Substitutions in a nanobody designed against a bacterial Dam-replacing domain protein

The target is a bacterial Dam-replacing domain protein.

Target sequence: MEVEKRGWTLDVLQVVQSLGKMEFTLADVYAHAGSLAKLHPHNRHVRDKIRQQLQVLRDMGLLEFLGGGSYRLP

Starting nanobody (VHH), numbered sequentially rather than by an antibody scheme: QVQLVESGGGLVQAGGSLRLSCAASGRTGIILSMGWFRQAPGKEREFVAVVKWSDDSTDYAHSVKGRFTISRDNAKNTVYLQMNSLKPEDTAVYYCAVLVRRPGGRQELYWGQGTQVTVSS

All structures and binding outcomes described here are predictions, with no affinity measurements behind them.

The first design carries Q107L in CDR3 and ranks higher than the starting nanobody. Gln107 lies against the target's Leu62, whereas Leu107 also reaches target Leu13 and Gln17 and forms a backbone hydrogen bond to Gln17. A nonpolar side chain probably suits the two target leucines better than an amide does. This design becomes the parent sequence, the best so far and the one on which further substitutions are made.

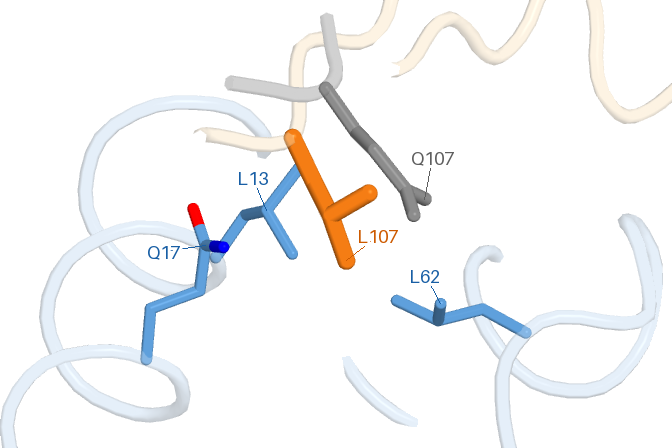
Q107L, with the old side chain in gray, the new one in orange, and target Leu13, Gln17 and Leu62 in blue. The close-ups each come from a single predicted structure, whose polar contacts are dashed; only those that persist from model to model count as bonds in the text.

L99H, also in CDR3, is strongly disfavored by the calculation. In the parent sequence Leu99 rests against target Met60 and Leu62, but with histidine the nanobody cannot be placed reliably on the target. A rigid, polar ring is plausibly a poor replacement for an aliphatic side chain beside these nonpolar residues. Leu99 is retained.

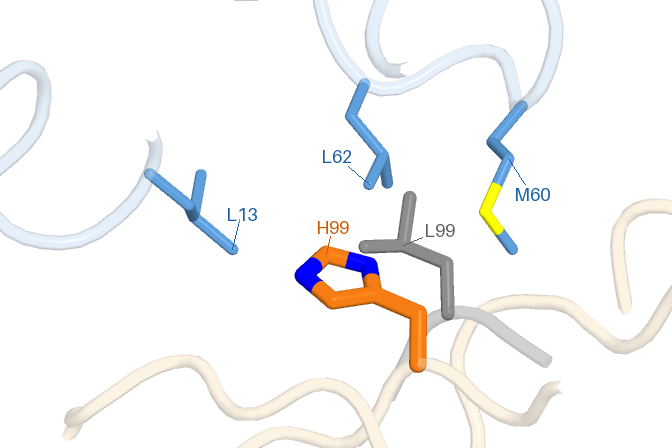
L99H beside target Leu13, Met60 and Leu62.

A design combining K52R in CDR2 with L107E ranks far lower than the parent sequence. Lys52 only grazes target Gly61, while Leu107 engages target Leu13, Gln17 and Leu62; the variant has no dependable binding geometry. A carboxylate next to the target leucines is the more likely cause, although this design does not separate the two substitutions. Neither is kept.

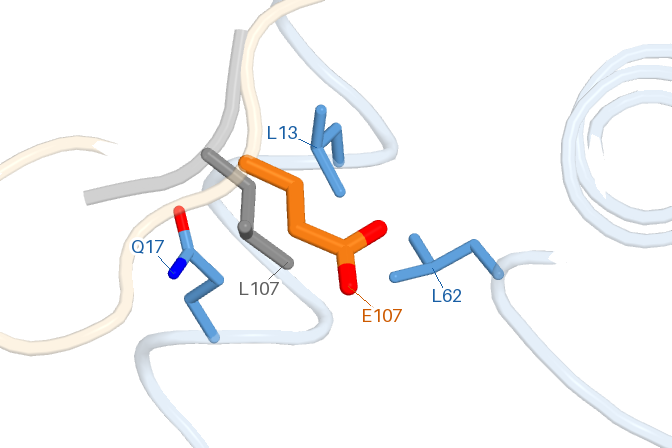
L107E laid onto the parent's pose, with target Leu13, Gln17 and Leu62.

The CDR3 pair V98I and L99I leaves the ranking essentially unchanged. Ile98, like the valine before it, is only marginally in contact with target Met60, and Ile99 preserves the leucine's contacts with target Met60 and Leu62. Elsewhere, binder Leu109 loses its contact with Met60. These conservative aliphatic exchanges appear tolerable together but offer no advantage, so the parent sequence stands.

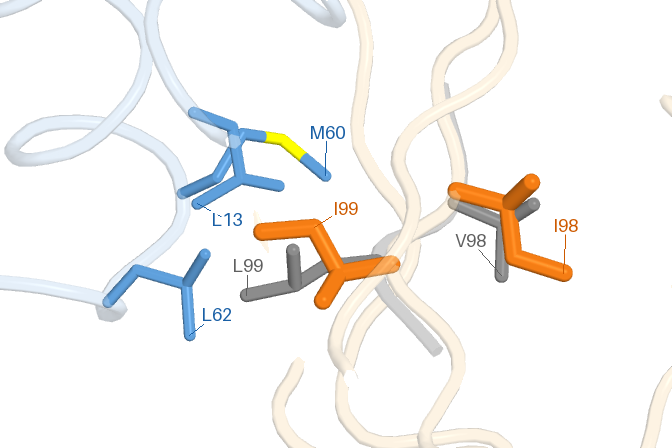
V98I and L99I near target Leu13, Met60 and Leu62.

The calculation favors L109F in CDR3. Leu109 contacts Thr9 and Met60 of the target, and Phe109 keeps both while extending to Val56. All three are helical residues, and the larger nonpolar ring probably fills the space between them more completely. A hydrogen bond also appears between framework Glu44 and target Gln52. L109F joins Q107L in the parent sequence.

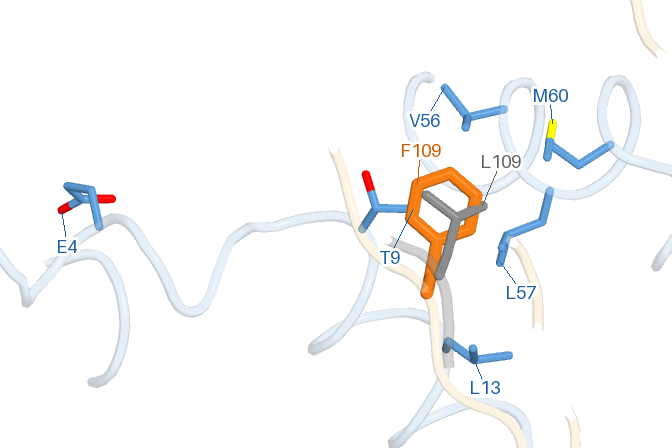
L109F among target Glu4, Thr9, Leu13, Val56, Leu57 and Met60.

With F109S, the design ranks far lower. The phenylalanine spans target Thr9, Val56 and Met60, and no reliable complex emerges once serine takes its place. A small, polar side chain presumably leaves this largely hydrophobic surface uncovered. The parent sequence keeps Phe109.

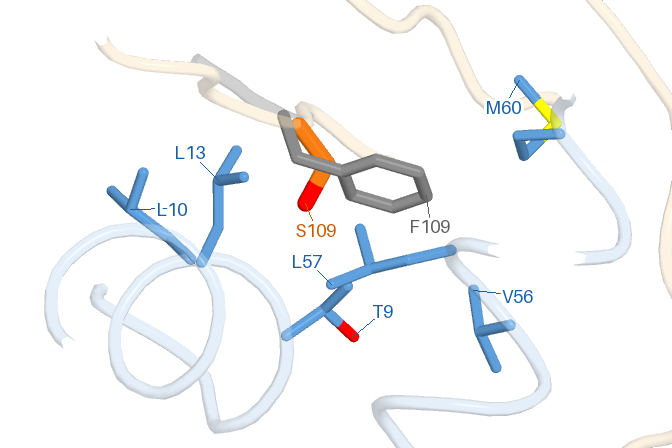
F109S laid onto the parent's pose, with target Thr9, Leu10, Leu13, Val56, Leu57 and Met60.

The substitution L99F is heavily disfavored. In the current parent sequence Leu99 lies against target Leu62, and Phe99 adds contacts with target Leu57 and Met60, so the contacts alone do not explain the drop. Taken with the histidine and isoleucine variants, the result suggests that this position accommodates a branched aliphatic side chain more easily than a ring. Touching more of the target need not mean fitting it better, and Leu99 stays.

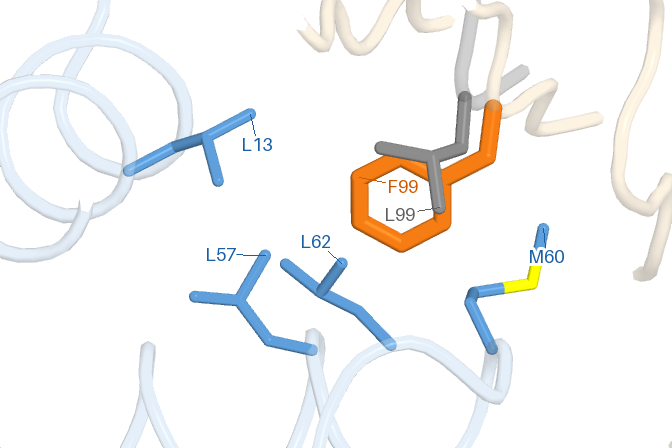
L99F with target Leu13, Leu57, Met60 and Leu62.

Introducing E108D and F109Y together in CDR3 lowers the ranking sharply. Glu108 only brushes target Leu10 and Leu13, whereas Phe109 is seated against target Thr9, Val56 and Met60. The variant's placement is too uncertain for its contacts to be read. Pressing a tyrosine hydroxyl into a mostly nonpolar site could be costly, but the shorter acid at position 108 may also contribute. Both substitutions are discarded.

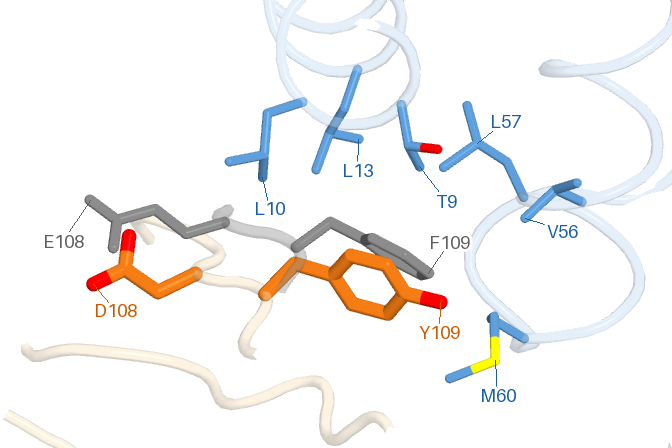
E108D and F109Y with target Thr9, Leu10, Leu13, Val56, Leu57 and Met60.

V50L in CDR2, combined with F109M, also ranks far below the parent sequence. Val50 and Phe109 both contact target Met60, so this design alters two neighbors of the same side chain, and it yields no trustworthy model of the complex. Leucine may crowd Met60, and a flexible methionine at position 109 may not reproduce the broad face of the ring. The effects cannot be separated, and neither substitution is carried forward.

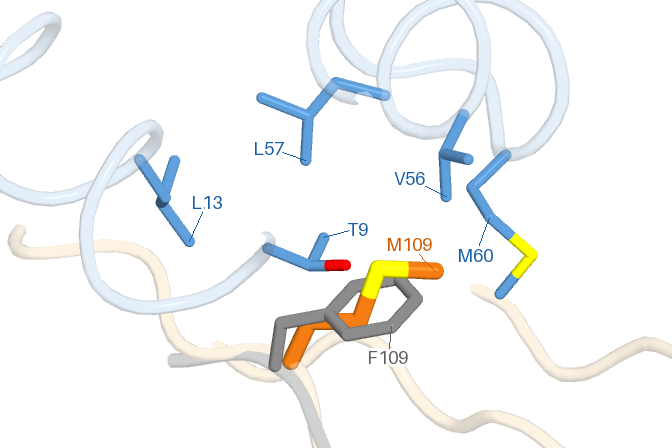
F109M laid onto the parent's pose, with target Thr9, Leu13, Val56, Leu57 and Met60.

The calculation strongly disfavors S33T in CDR1 paired with F109V. Thr33 behaves like the serine, touching target Met60 and hydrogen bonding to its backbone. Val109, however, retains only target Thr9 and gives up Val56 and Met60, while binder Leu107 loses target Leu13. These losses suggest that valine is too short for the site, although a cost from threonine is not excluded. The parent sequence is unchanged.

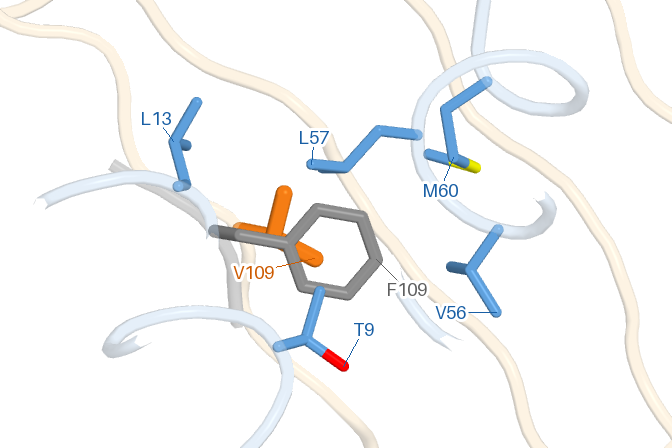
F109V facing target Thr9, Leu13, Val56, Leu57 and Met60.

F109K on its own ranks much lower. The ring that covers target Thr9, Val56 and Met60 is removed, and the nanobody no longer adopts a well-defined position. Lysine has a long aliphatic stem, but its charged tip would probably have to shed water here without finding a compensating partner. The substitution is not adopted.

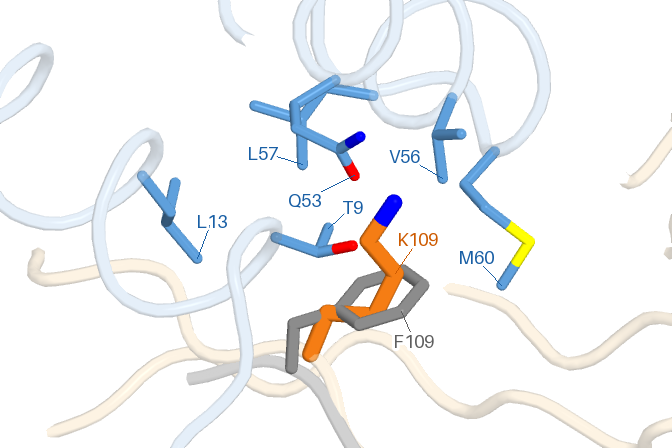
F109K laid onto the parent's pose, with target Thr9, Leu13, Gln53, Val56, Leu57 and Met60.

In CDR1, S33V is disfavored by a wide margin. Ser33 touches target Met60 and forms a hydrogen bond to its backbone, whereas the valine design gives no reliable arrangement of the two proteins. Valine resembles threonine in shape but lacks the hydroxyl, and the modelled threonine keeps the hydrogen bond. Loss of that bond is therefore a reasonable explanation, though the added branch may matter as well. Ser33 remains.

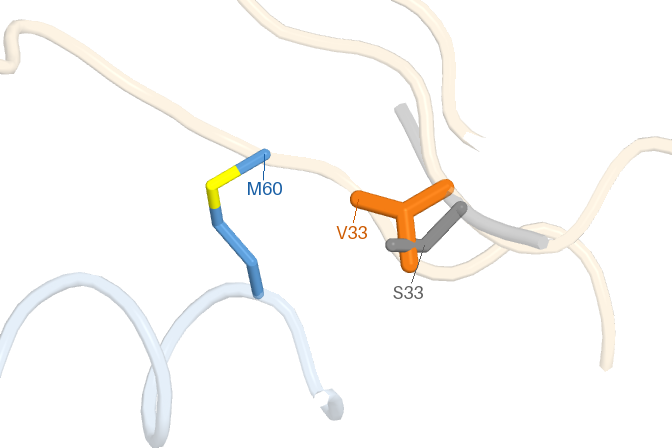
S33V next to target Met60.

The design bearing L107Y and E108Y in CDR3 ranks higher than the parent sequence. Tyr107 preserves the leucine's contacts with target Leu13, Gln17 and Leu62, including the backbone hydrogen bond to Gln17. Tyr108 stays peripheral, skimming target Leu10 and Leu13 as the glutamate does, and now Gln14 too. Nearby, binder Arg106 gains a hydrogen bond to target Gln14. The improvement could reflect a broader surface at position 107, removal of a charge near the target leucines, or a small adjustment of the loop, so neither tyrosine can be credited alone. Both enter the parent sequence.

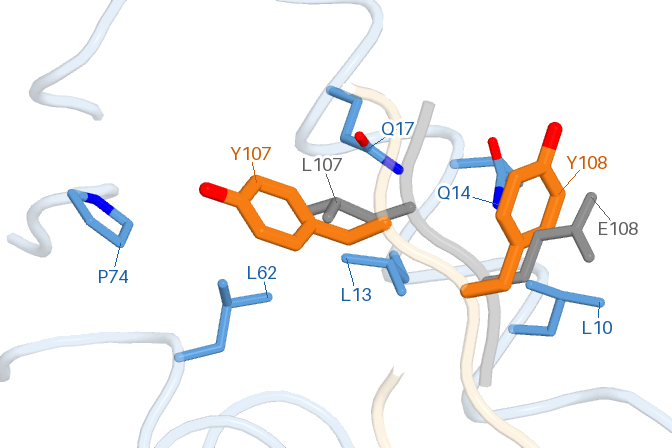
L107Y and E108Y with target Leu10, Leu13, Gln14, Gln17, Leu62 and Pro74.

K52R alone is neither favored nor disfavored. Arginine, like lysine, makes only glancing contact with Gly61 in a target loop, and the positive charge is conserved. Although the parent sequence now differs, this neutrality supports the inference that L107E accounts for the earlier drop when the two are combined. Lys52 is kept.

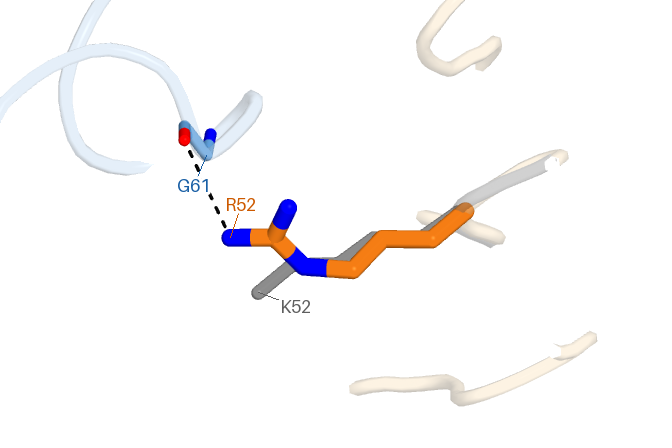
K52R near target Gly61.

Combining R106H with F109K in CDR3 gives a design that ranks far lower. In the parent sequence Arg106 hydrogen bonds to target Gln14 and lies along Gln17, and Phe109 covers target Thr9, Val56 and Met60. No credible placement is found for the variant. Because F109K is strongly disfavored by itself, the result says little about histidine at position 106. Neither substitution is retained.

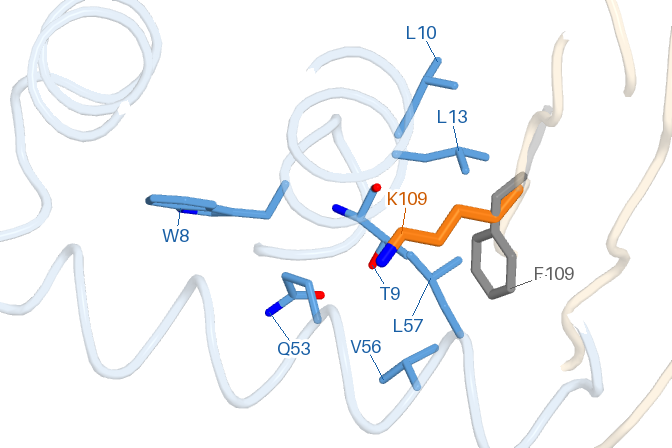
F109K laid onto the parent's pose, with target Trp8, Thr9, Leu10, Leu13, Gln53, Val56 and Leu57.

As a single substitution, F109Y is strongly disfavored by the calculation. It adds only a hydroxyl to the ring that contacts target Thr9, Val56 and Met60, yet the complex can no longer be modelled with confidence. The site seems to require a close, nonpolar fit, with either no room or no partner for that hydroxyl. This would also be enough to explain the earlier result with E108D. Phe109 stays in place.

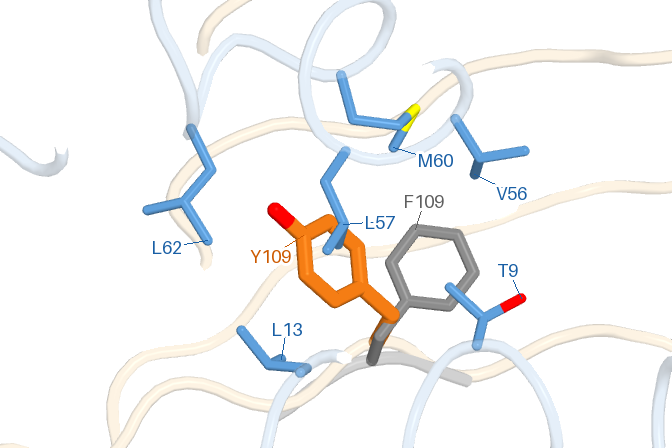
F109Y laid onto the parent's pose, with target Thr9, Leu13, Val56, Leu57, Met60 and Leu62.

A design with R106S and Y108W ranks about level with the parent sequence. Ser106 lacks the arginine's hydrogen bond to target Gln14 and scarcely reaches Gln17, while Trp108 makes firmer contact with target Leu10 than the tyrosine does. The loss and the gain may offset each other, or both positions may matter little. The parent sequence retains Arg106 and Tyr108.

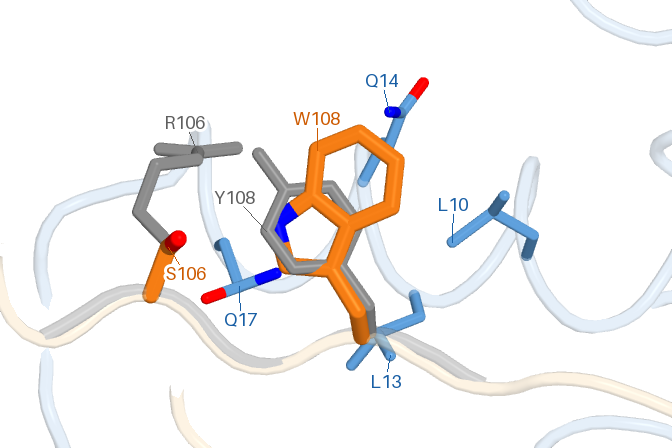
R106S and Y108W with target Leu10, Leu13, Gln14 and Gln17.

A97V, at the base of CDR3, ranks much lower. Valine contacts target Met60 just as alanine does, but the surrounding interface changes. Binder Phe109 gains target Leu57, framework Phe37 loses target Asp59, and the hydrogen bond from binder Glu44 to target Gln52 disappears. The extra bulk beside Met60 plausibly shifts the nanobody and disturbs its framework contacts. Ala97 is kept.

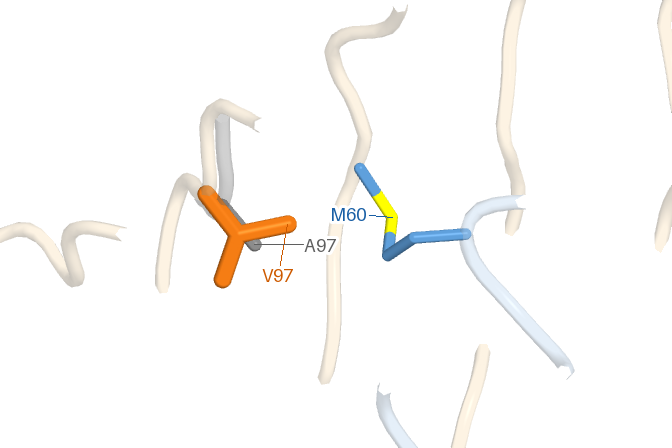
A97V beside target Met60.

The calculation disfavors Y107E by a large margin. Tyr107 lies across target Leu13, Gln17 and Leu62, and with glutamate the binding geometry becomes uncertain. Here glutamate is the only change, which strengthens the inference that a negative charge is poorly suited to this leucine-lined patch. The substitution is rejected.

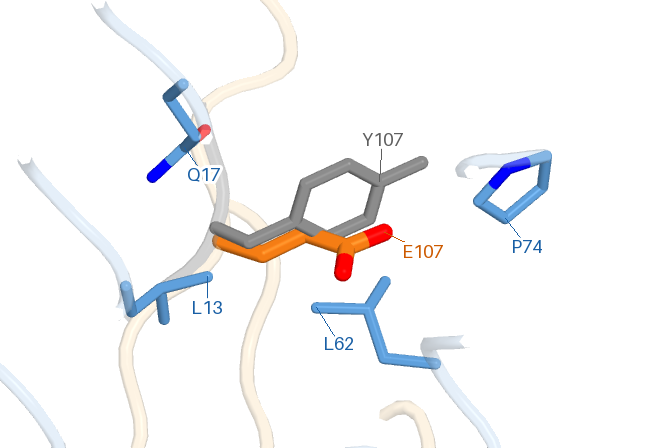
Y107E laid onto the parent's pose, with target Leu13, Gln17, Leu62 and Pro74.

The best design overall carries Q107Y, E108Y and L109F relative to the starting nanobody. It ranks far higher than the start, and its interface is predicted with confidence.

Final sequence: QVQLVESGGGLVQAGGSLRLSCAASGRTGIILSMGWFRQAPGKEREFVAVVKWSDDSTDYAHSVKGRFTISRDNAKNTVYLQMNSLKPEDTAVYYCAVLVRRPGGRYYFYWGQGTQVTVSS

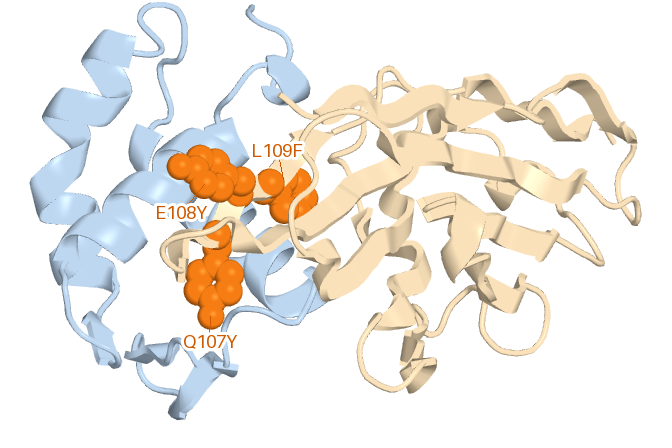
The whole final complex, with the target in pale blue, the binder in pale orange, and the side chains changed by Q107Y, E108Y and L109F as orange spheres.

The predictions favor a binder that surrounds target Met60 with closely fitted side chains and covers the neighboring surface at Thr9, Leu13, Val56 and Leu62. At binder position 109 they prefer phenylalanine to leucine. Serine, lysine and even tyrosine are strongly disfavored there, and methionine and valine fare poorly in designs that also carry a second substitution. Position 107 does best with an uncharged side chain offering ample nonpolar surface to target Leu13 and Leu62, either leucine or, in combination with Tyr108, tyrosine. Glutamate there ranks far lower.

Around target Met60 and Leu62, added bulk is often disfavored. The calculation prefers alanine to valine at binder position 97, and leucine or isoleucine to histidine or phenylalanine at position 99. At position 33 it favors serine, which hydrogen bonds to the Met60 backbone. Binder Val50 and the framework residues Phe37, Phe47 and Trp111 complete the modelled packing over target Val56, Asp59 and Met60, with hydrogen bonds from Glu44 to target Gln52 and from Trp111 to target Thr9, though none of these binder residues is varied alone. Binder positions 52, 98, 106 and 108 appear more permissive, on limited and mostly paired evidence. For predicted binding, the changes to avoid are charge at positions 107 and 109, a hydroxyl or a much smaller side chain at 109, rings at 99, and valine at 33 or 97.